User: Which surface of the target, a DUF504 domain-containing protein from the DPANN group, does this nanobody cover?

The target sequence is: MISIKDLLSRIRWDKNLNSEDYALYYFDRISKTLKKIRCSDIERVEGNFIIIKQQGKEISIPLHRIRRVEEEGVIVWQR

The starting nanobody is: QVKLQESGGGLVQPGGSLRLSCASSVPISTLGIMGWYRQAPGKQRELVAGIWDDGTTEYADSVKGRFTISRDDAKNTVFLQMNSLTTEDTAVYYCNAMGVEGLDVNDYWGQGTQVTVSS

In silico complex, binder last:
């Protein structure tokens, strides 16, 4: 199975893929809930974190908190 | 051990309706997100509808306006009302839950229930 880091790199840089088609489920330890974002919401990847922007603030999400990635609803990766 | 049991599948004519149920062995209030996926022959398993612990719902574009997901916490059950069915809805439907236990997230699947839409 491809690593989450390699998968995200493909989604972001492969011009044949559309990041809007990819949904990412992660565990938010602060709210203790599962959350869903689009891979197009990712500003950048720094080390073992993804950085997203919400309401003018940057939020960092550790890669190990990512649980599932879906391409147009199809599960393409899960932990 | 969380157990999920689907029911309500069957054979139905195009234009018909079915209601699927997914009963949980634990209170569904302890599960963060529940939903329905389906897998047609030769295809990958795909999301149909999801429902979050706060009641927020989501739907695949192909089912919007025809399917409704709901939950009944008193019965520990999630439902999928499927209306205006077409042959393209034929699949095995699986109940899924992602439950949070402390800092761990666990993924639970039911055995699946067959829905066949055929004239």
């Amino acid at each position: 199975m491809i690593s989450i880091k390699d998968l995200l790199s493909r989604i972001r840089w492969d011009k044949n893929l559309n990041s809007e088609d990819y949904a990412l489920y992660y565990f938010d330890r602060i709210s203790k809930t599962l959350k869903k974002i689009r891979c197009s919401d990712i500003e950048r990847v720094e080390g073992n974190f993804i950085i997203i922007k919400q309401q003018g603030k940057e939020i960092s999400i550790p890669l190990h908190r990512i649980r599932r990635v879906e391409e147009e609803g199809v599960i393409v990766w899960q932990r | 051990q969380v157990k999920l049991q689907e029911s309500g599948g069957g054979l139905v004519q195009p234009g018909g309706s079915l209601r699927l149920s997914c009963a949980s062995s634990v209170p569904i209030s302890t599960l963060g997100i529940m939903g329905w996926y389906r897998q047609a022959p030769g295809k990958q398993r795909e999301l149909v509808a999801g429902i979050w612990d706060d009641g927020t719902t989501e739907y695949a574009d192909s089912v919007k306006g025809r399917f409704t997901i709901s939950r009944d916490d008193a019965k520990n059950t999630v439902f999928l009302q499927m209306n205006s069915l077409t042959t393209e809805d034929t699949a095995v439907y699986y109940c899924n839950a992602m439950g949070v236990e402390g800092l761990d997230v666990n993924d639970y699947w039911g055995q699946g229930t067959q829905v066949t839409v055929s004239s």

Model: It covers a face made mostly of strands. Both chains are numbered sequentially, without an antibody numbering scheme. The target's Y25, F27 and L34 form an aromatic and aliphatic patch that meets the binder's CDR loops, while its K36, R67 and R68 supply positive charge. The binder's framework reaches the target's E70, G73, V74 and I75. All structures and binding outcomes here are computational estimates, and none has been measured.

User: Take the starting design as the parent, the best so far. Is it true that I33P with L103S would leave binding unaffected?

Model: No, predicted binding drops. The binder's I33, in CDR1, rests against the target's Y25 and L34, and L103, in CDR3, against target F27. Proline constrains the backbone and serine gives up hydrophobic surface. Either could matter, but the variant cannot be placed reliably on the target.

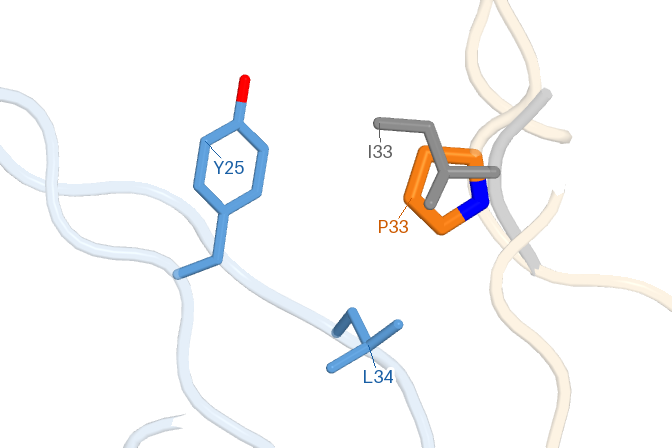
Close-up of I33P by target Y25 and L34, with the old side chain gray, the new one orange and target residues blue. Each close-up shows one of several predicted models, with close polar atoms joined by dashes; the text counts only contacts that most of the models share.

User: Is the N96Y, D107Q variant an upgrade or a downgrade?

Model: A large predicted downgrade. Both CDR3 residues hold the target's R68, N96 by a hydrogen bond and D107 by a salt bridge. The variant's placement is uncertain, but adding bulk and removing negative charge plausibly disrupts that arrangement.

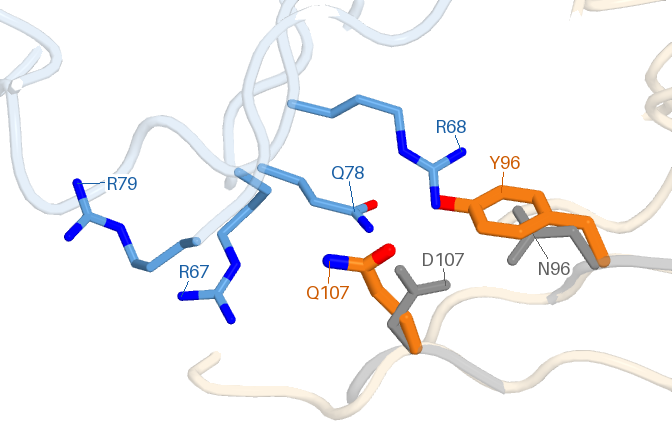
N96Y and D107Q laid onto the parent's pose, near target R67, R68 and Q78.

User: Does G99A push affinity up or down?

Model: Up, by prediction, so this variant becomes the parent. Neither residue at this CDR3 position touches the target consistently, so contacts don't explain the gain. Alanine allows fewer backbone conformations than glycine and may steady the loop.

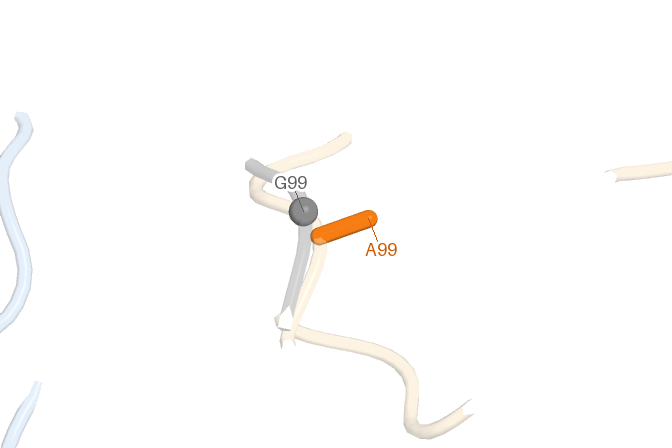
Close-up of G99A, with no target residue near enough to be drawn.

User: How does binding shift, if at all, with I33V, V100L, V105I and D107R?

Model: It is expected to shift sharply downward. The first three mutations resize side chains on the target's hydrophobic patch, where the binder's V100 and V105 meet F27. D107R puts a positive charge where aspartate pairs with target R68. Repulsion is a reasonable suspect, though the mutations come together and yield no dependable pose.

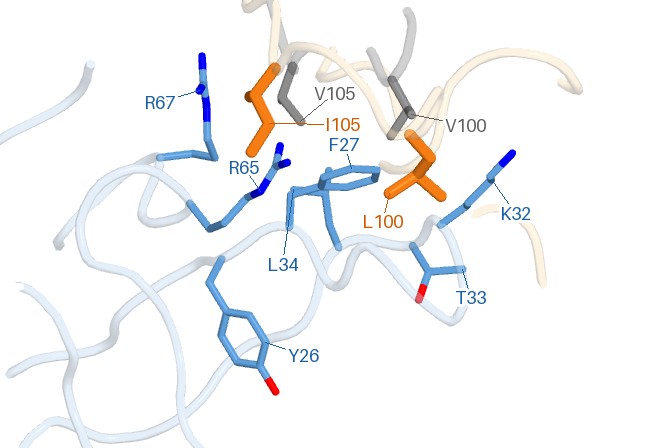
V105I and V100L laid onto the parent's pose, near target F27, L34 and R67.

User: Does the V105E, D107Q variant retain, exceed or fall short of the parent's binding?

Model: It falls far short in the prediction. The binder's V105 lies against target F27 and R67, with a backbone hydrogen bond to R67. Glutamate brings charge to a partly greasy site, while D107Q removes the charge facing target R68. Both may be costly, and no clear binding mode emerges.

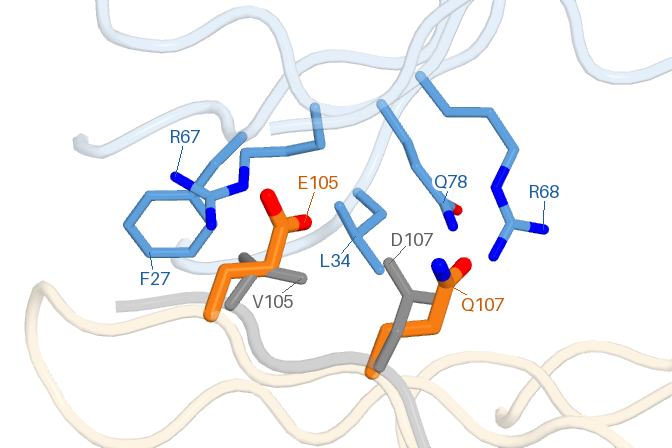
V105E and D107Q laid onto the parent's pose, near target F27, R67 and R68.

User: Would I33M with M98W leave binding unaffected?

Model: No, modelled binding drops. The binder's I33 and M98 share the target's Y25 and L34, and M98 also reaches R68. Both replacements are hydrophobic, so shape may be the problem, perhaps crowding by tryptophan. The new contacts are too uncertain to tell.

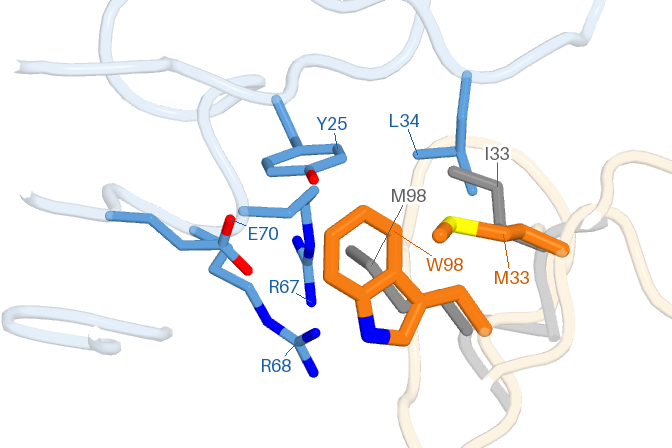
M98W and I33M laid onto the parent's pose, near target Y25, L34 and R68.

User: Is T30S with I33L an upgrade or a downgrade?

Model: A predicted upgrade, and both mutations carry forward. Binder position 30, in CDR1, has no lasting contact either way, and leucine at 33 keeps isoleucine's partners, target Y25 and L34. Elsewhere, the binder's D104 gains a salt bridge to target R67, while V100 loses target L34 and L103 loses target R29. A small repositioning may explain the gain, but neither mutation can take the credit alone.

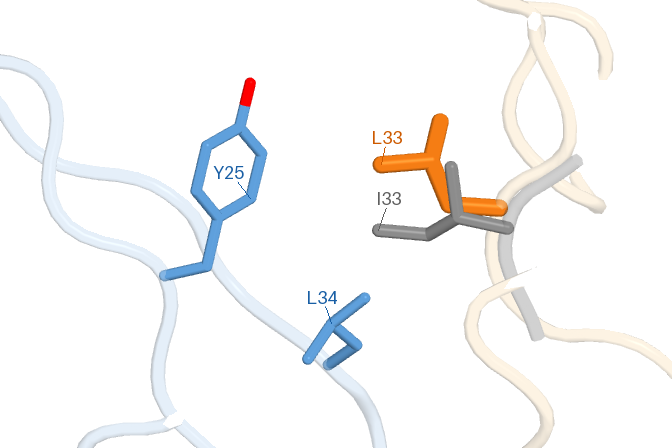
Close-up of I33L beside target Y25 and L34.

User: Do L33A, W52Y, A99L and E101D together push affinity up or down?

Model: Steeply down, as computed, with no trustworthy pose. The binder's L33 and its CDR2 residue W52 both cover target Y25 and L34, and W52 also meets K36. Shrinking both probably leaves that patch poorly covered. A99 and E101 make no regular contact, although replacing them could reshape CDR3.

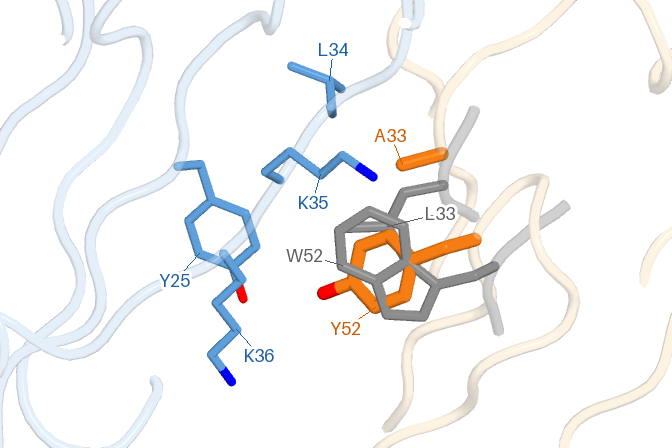
W52Y and L33A near target Y25, L34 and K36.

User: How does binding shift with G32Q?

Model: Predicted binding stays about level, and the parent is kept. Glycine here in CDR1 has no stable contact, whereas glutamine touches target T33 and hydrogen-bonds to the backbone of target L34. The binder's R45 also gains a backbone hydrogen bond with target I75. However, its W52 and M98 lose target Y25, and V105 stops packing against target R67, so gains and losses seem to cancel.

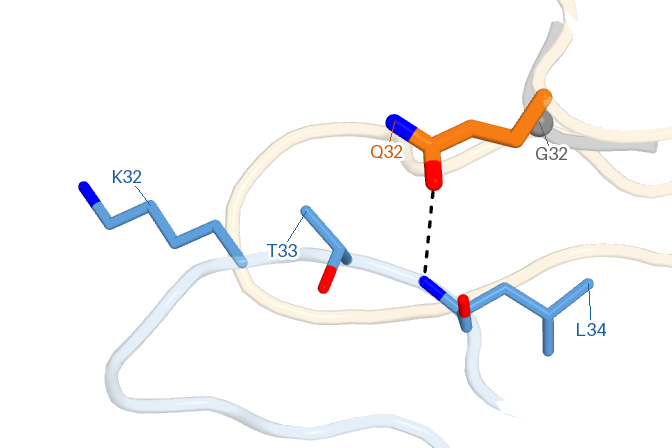
Close-up of G32Q beside target K32, T33 and L34.

User: Does G32Q with N106D retain, exceed or fall short of the parent's binding?

Model: It is predicted to fall far short. The binder's Q32 now only grazes target R67, and position 106, in CDR3, has no consistent partner before or after. The binder's W52 and M98 lose target Y25, and M98 also loses R68. Since G32Q alone is neutral, adding N106D appears harmful in this setting, perhaps by altering how the loops sit.

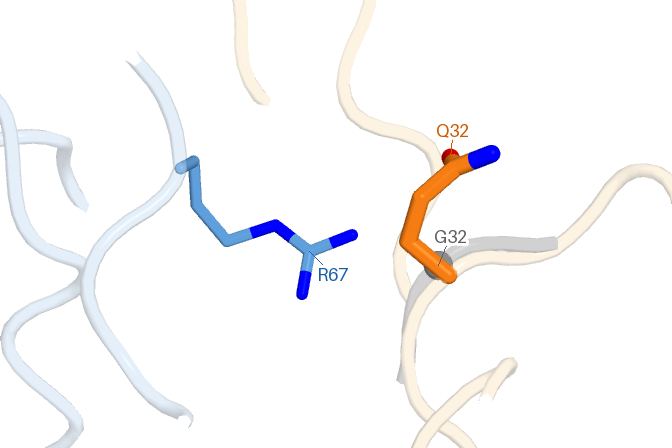
G32Q near target R67, with the parent laid onto the variant's pose.

User: Is it true that V100L would leave binding unaffected?

Model: No, it is expected to drop. Leucine touches target F27 just as valine does. The binder even gains a backbone hydrogen bond from R45 to target I75 and a contact from W109 to target R68, so the contacts don't account for the decline. The smaller, beta-branched valine may suit the loop better.

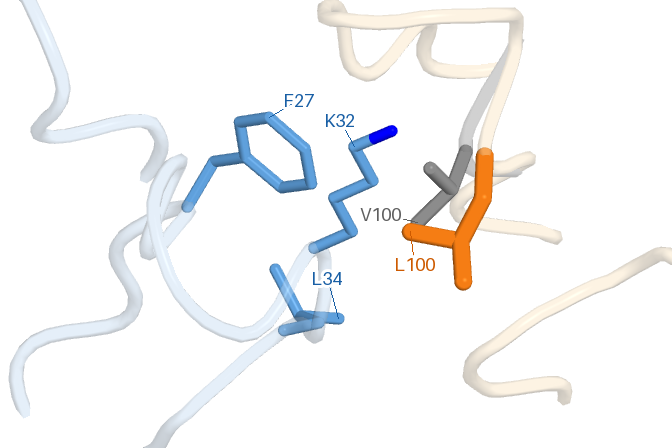
Close-up of V100L near target F27, K32 and L34.

User: Is the L33N, D104W variant an upgrade or a downgrade?

Model: A major downgrade in the model. Where the binder's leucine sits against target Y25 and L34, polar asparagine merely brushes L34. Tryptophan at 104 gives up the salt bridge to target R67 and finds no steady replacement. Both losses probably contribute.

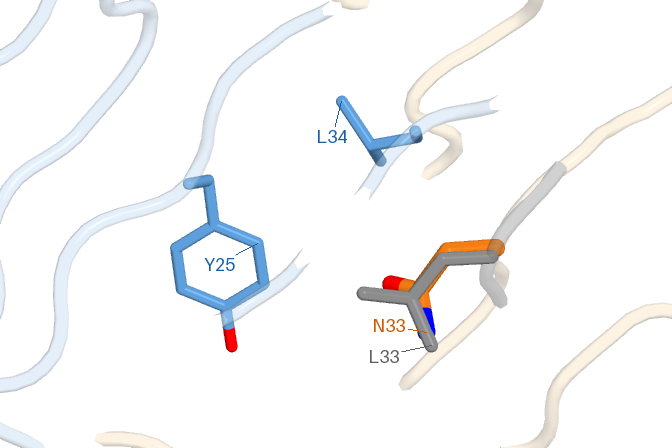
Close-up of L33N beside target Y25 and L34.

User: I'd welcome your opinion on whether D107E pushes affinity up or down.

Model: Down, according to the prediction. Glutamate keeps the salt bridge with target R68. The binder's E58 gains a hydrogen bond to target Y25, but its L33 loses target L34. The longer side chain may nudge the binder out of position, which suggests that reach matters here as well as charge.

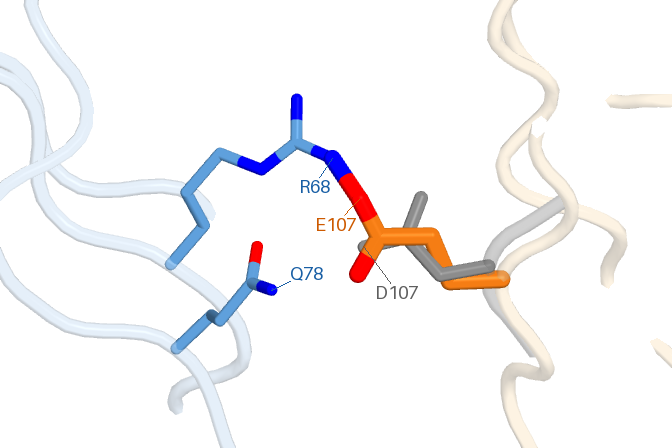
Close-up of D107E near target R68 and Q78.

User: How does binding shift with L33V, N96H, L103T and D104A?

Model: The modelled shift is strongly downward. The binder's L33 and L103, which touch the target's Y25/L34 patch and K32 respectively, both shrink. N96H alters a hydrogen-bond partner of target R68, and D104A removes the charge paired with target R67. With the pose unresolved, these possible costs cannot be separated.

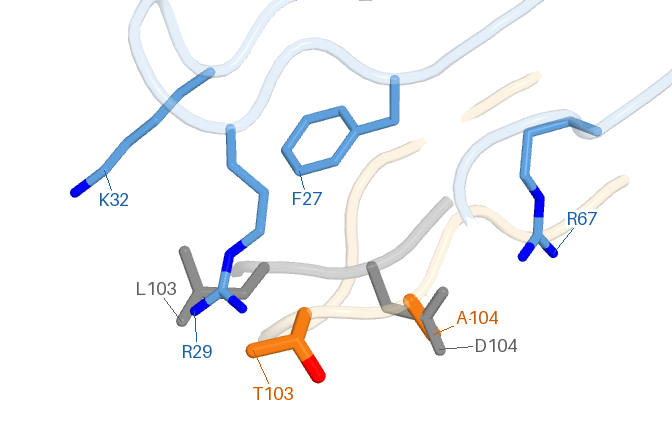
L103T and D104A laid onto the parent's pose, near target F27, K32 and R67.

User: Does the M98D, A99L, V100F, D104R variant retain, exceed or fall short of the parent's binding?

Model: It falls short by prediction, and docks differently. Binder position 98 trades target Y25, L34 and R68 for F27 and a salt bridge with K32. Phenylalanine at 100 keeps target F27 and adds L34 and R67. Position 99 still has no regular partner, and R104 loses the bridge to target R67. The new contacts apparently don't repay the lost ones.

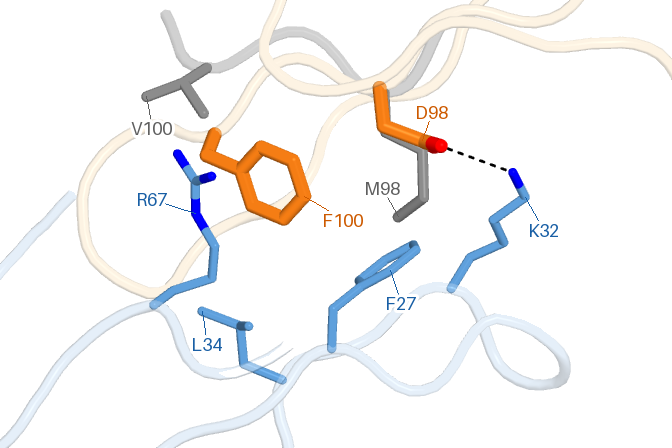
M98D and V100F near target F27, K32, L34 and R67, with the parent laid onto the variant's pose.

User: Would G32Q, D53I, L103W and N106D together leave binding unaffected?

Model: No, predicted binding rises, and all four carry forward. The binder's Q32 lies against target T33 and L34 and hydrogen-bonds to the L34 backbone. D106 now forms a salt bridge with target R67. Position 103 exchanges its contact with target K32 for a backbone hydrogen bond to R65, while 53, in CDR2, still has no steady contact. The binder's R45 gains the backbone bond to target I75, and M98 loses target Y25 and R68. G32Q with N106D fares badly without the other two mutations, so D53I, L103W or both seem to let those polar groups engage.

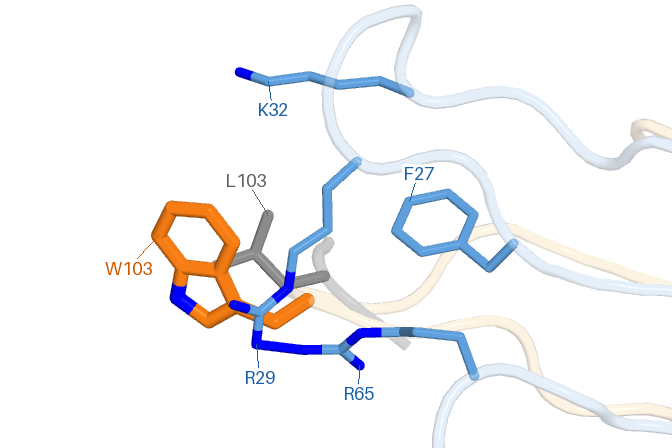
Close-up of L103W near target F27, R29, K32 and R65.

User: Is the E58A, W103D, D106Y, D107F variant an upgrade or a downgrade?

Model: A severe predicted downgrade, with no credible placement. It removes the binder's acids paired with target K36, R67 and R68, at positions 58, 106 and 107 respectively, and replaces the tryptophan near target R65. The new aspartate at 103 seems unable to make up for so much lost charge pairing.

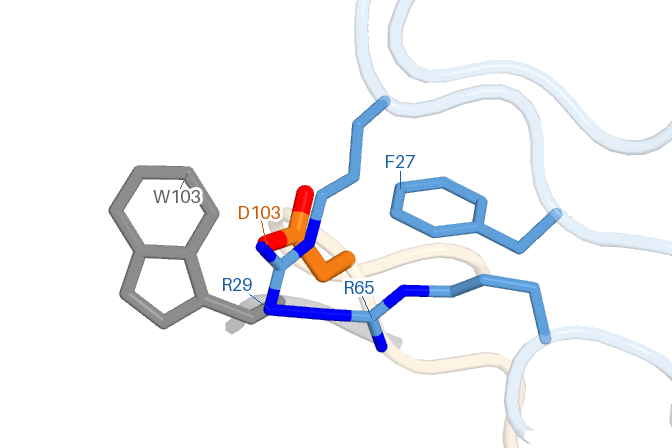
W103D laid onto the parent's pose, near target F27, R29 and R65.

User: Which design is best overall, and what does this target want from a binder?

Model: The best carries T30S, G32Q, I33L, D53I, G99A, L103W and N106D. It is predicted to bind far better than the start, with moderate confidence in its interface.

Its sequence is: QVKLQESGGGLVQPGGSLRLSCASSVPISSLQLMGWYRQAPGKQRELVAGIWIDGTTEYADSVKGRFTISRDDAKNTVFLQMNSLTTEDTAVYYCNAMAVEGWDVDDYWGQGTQVTVSS

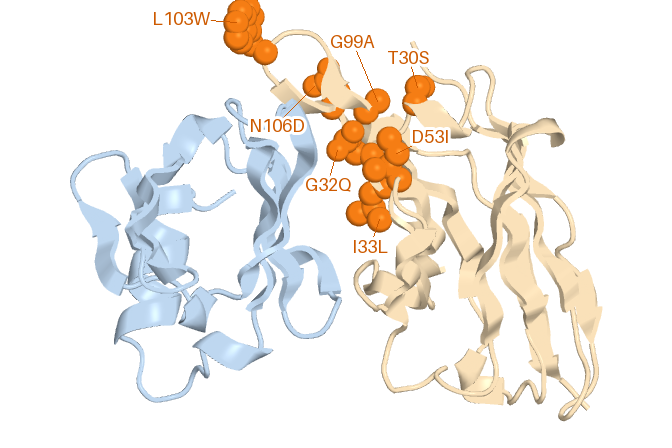
The final complex, with the target pale blue, the binder pale orange and side chains that differ from the start as orange spheres.

The predictions favor acidic side chains facing the target's basic ones: binder E58 for K36, D104 and D106 for R67, and D107, supported by N96, for R68. On the target's Y25, F27 and L34 patch, they favor hydrophobic residues of suitable size, namely binder L33, W52, M98, V100 and V105. The framework's Y37, residues 44 to 47 and W109 hold the target's stretch from R68 to I75, though none is varied here.

Alanine is favored over glycine at binder position 99, while Q32 and D106 appear in an improved design only alongside I53 and W103. The predictions argue against removing the paired acids or putting small or polar residues on the hydrophobic patch, although that evidence comes from combined mutations. Even slight lengthening, as in V100L or D107E, is disfavored despite keeping the residue's own contact.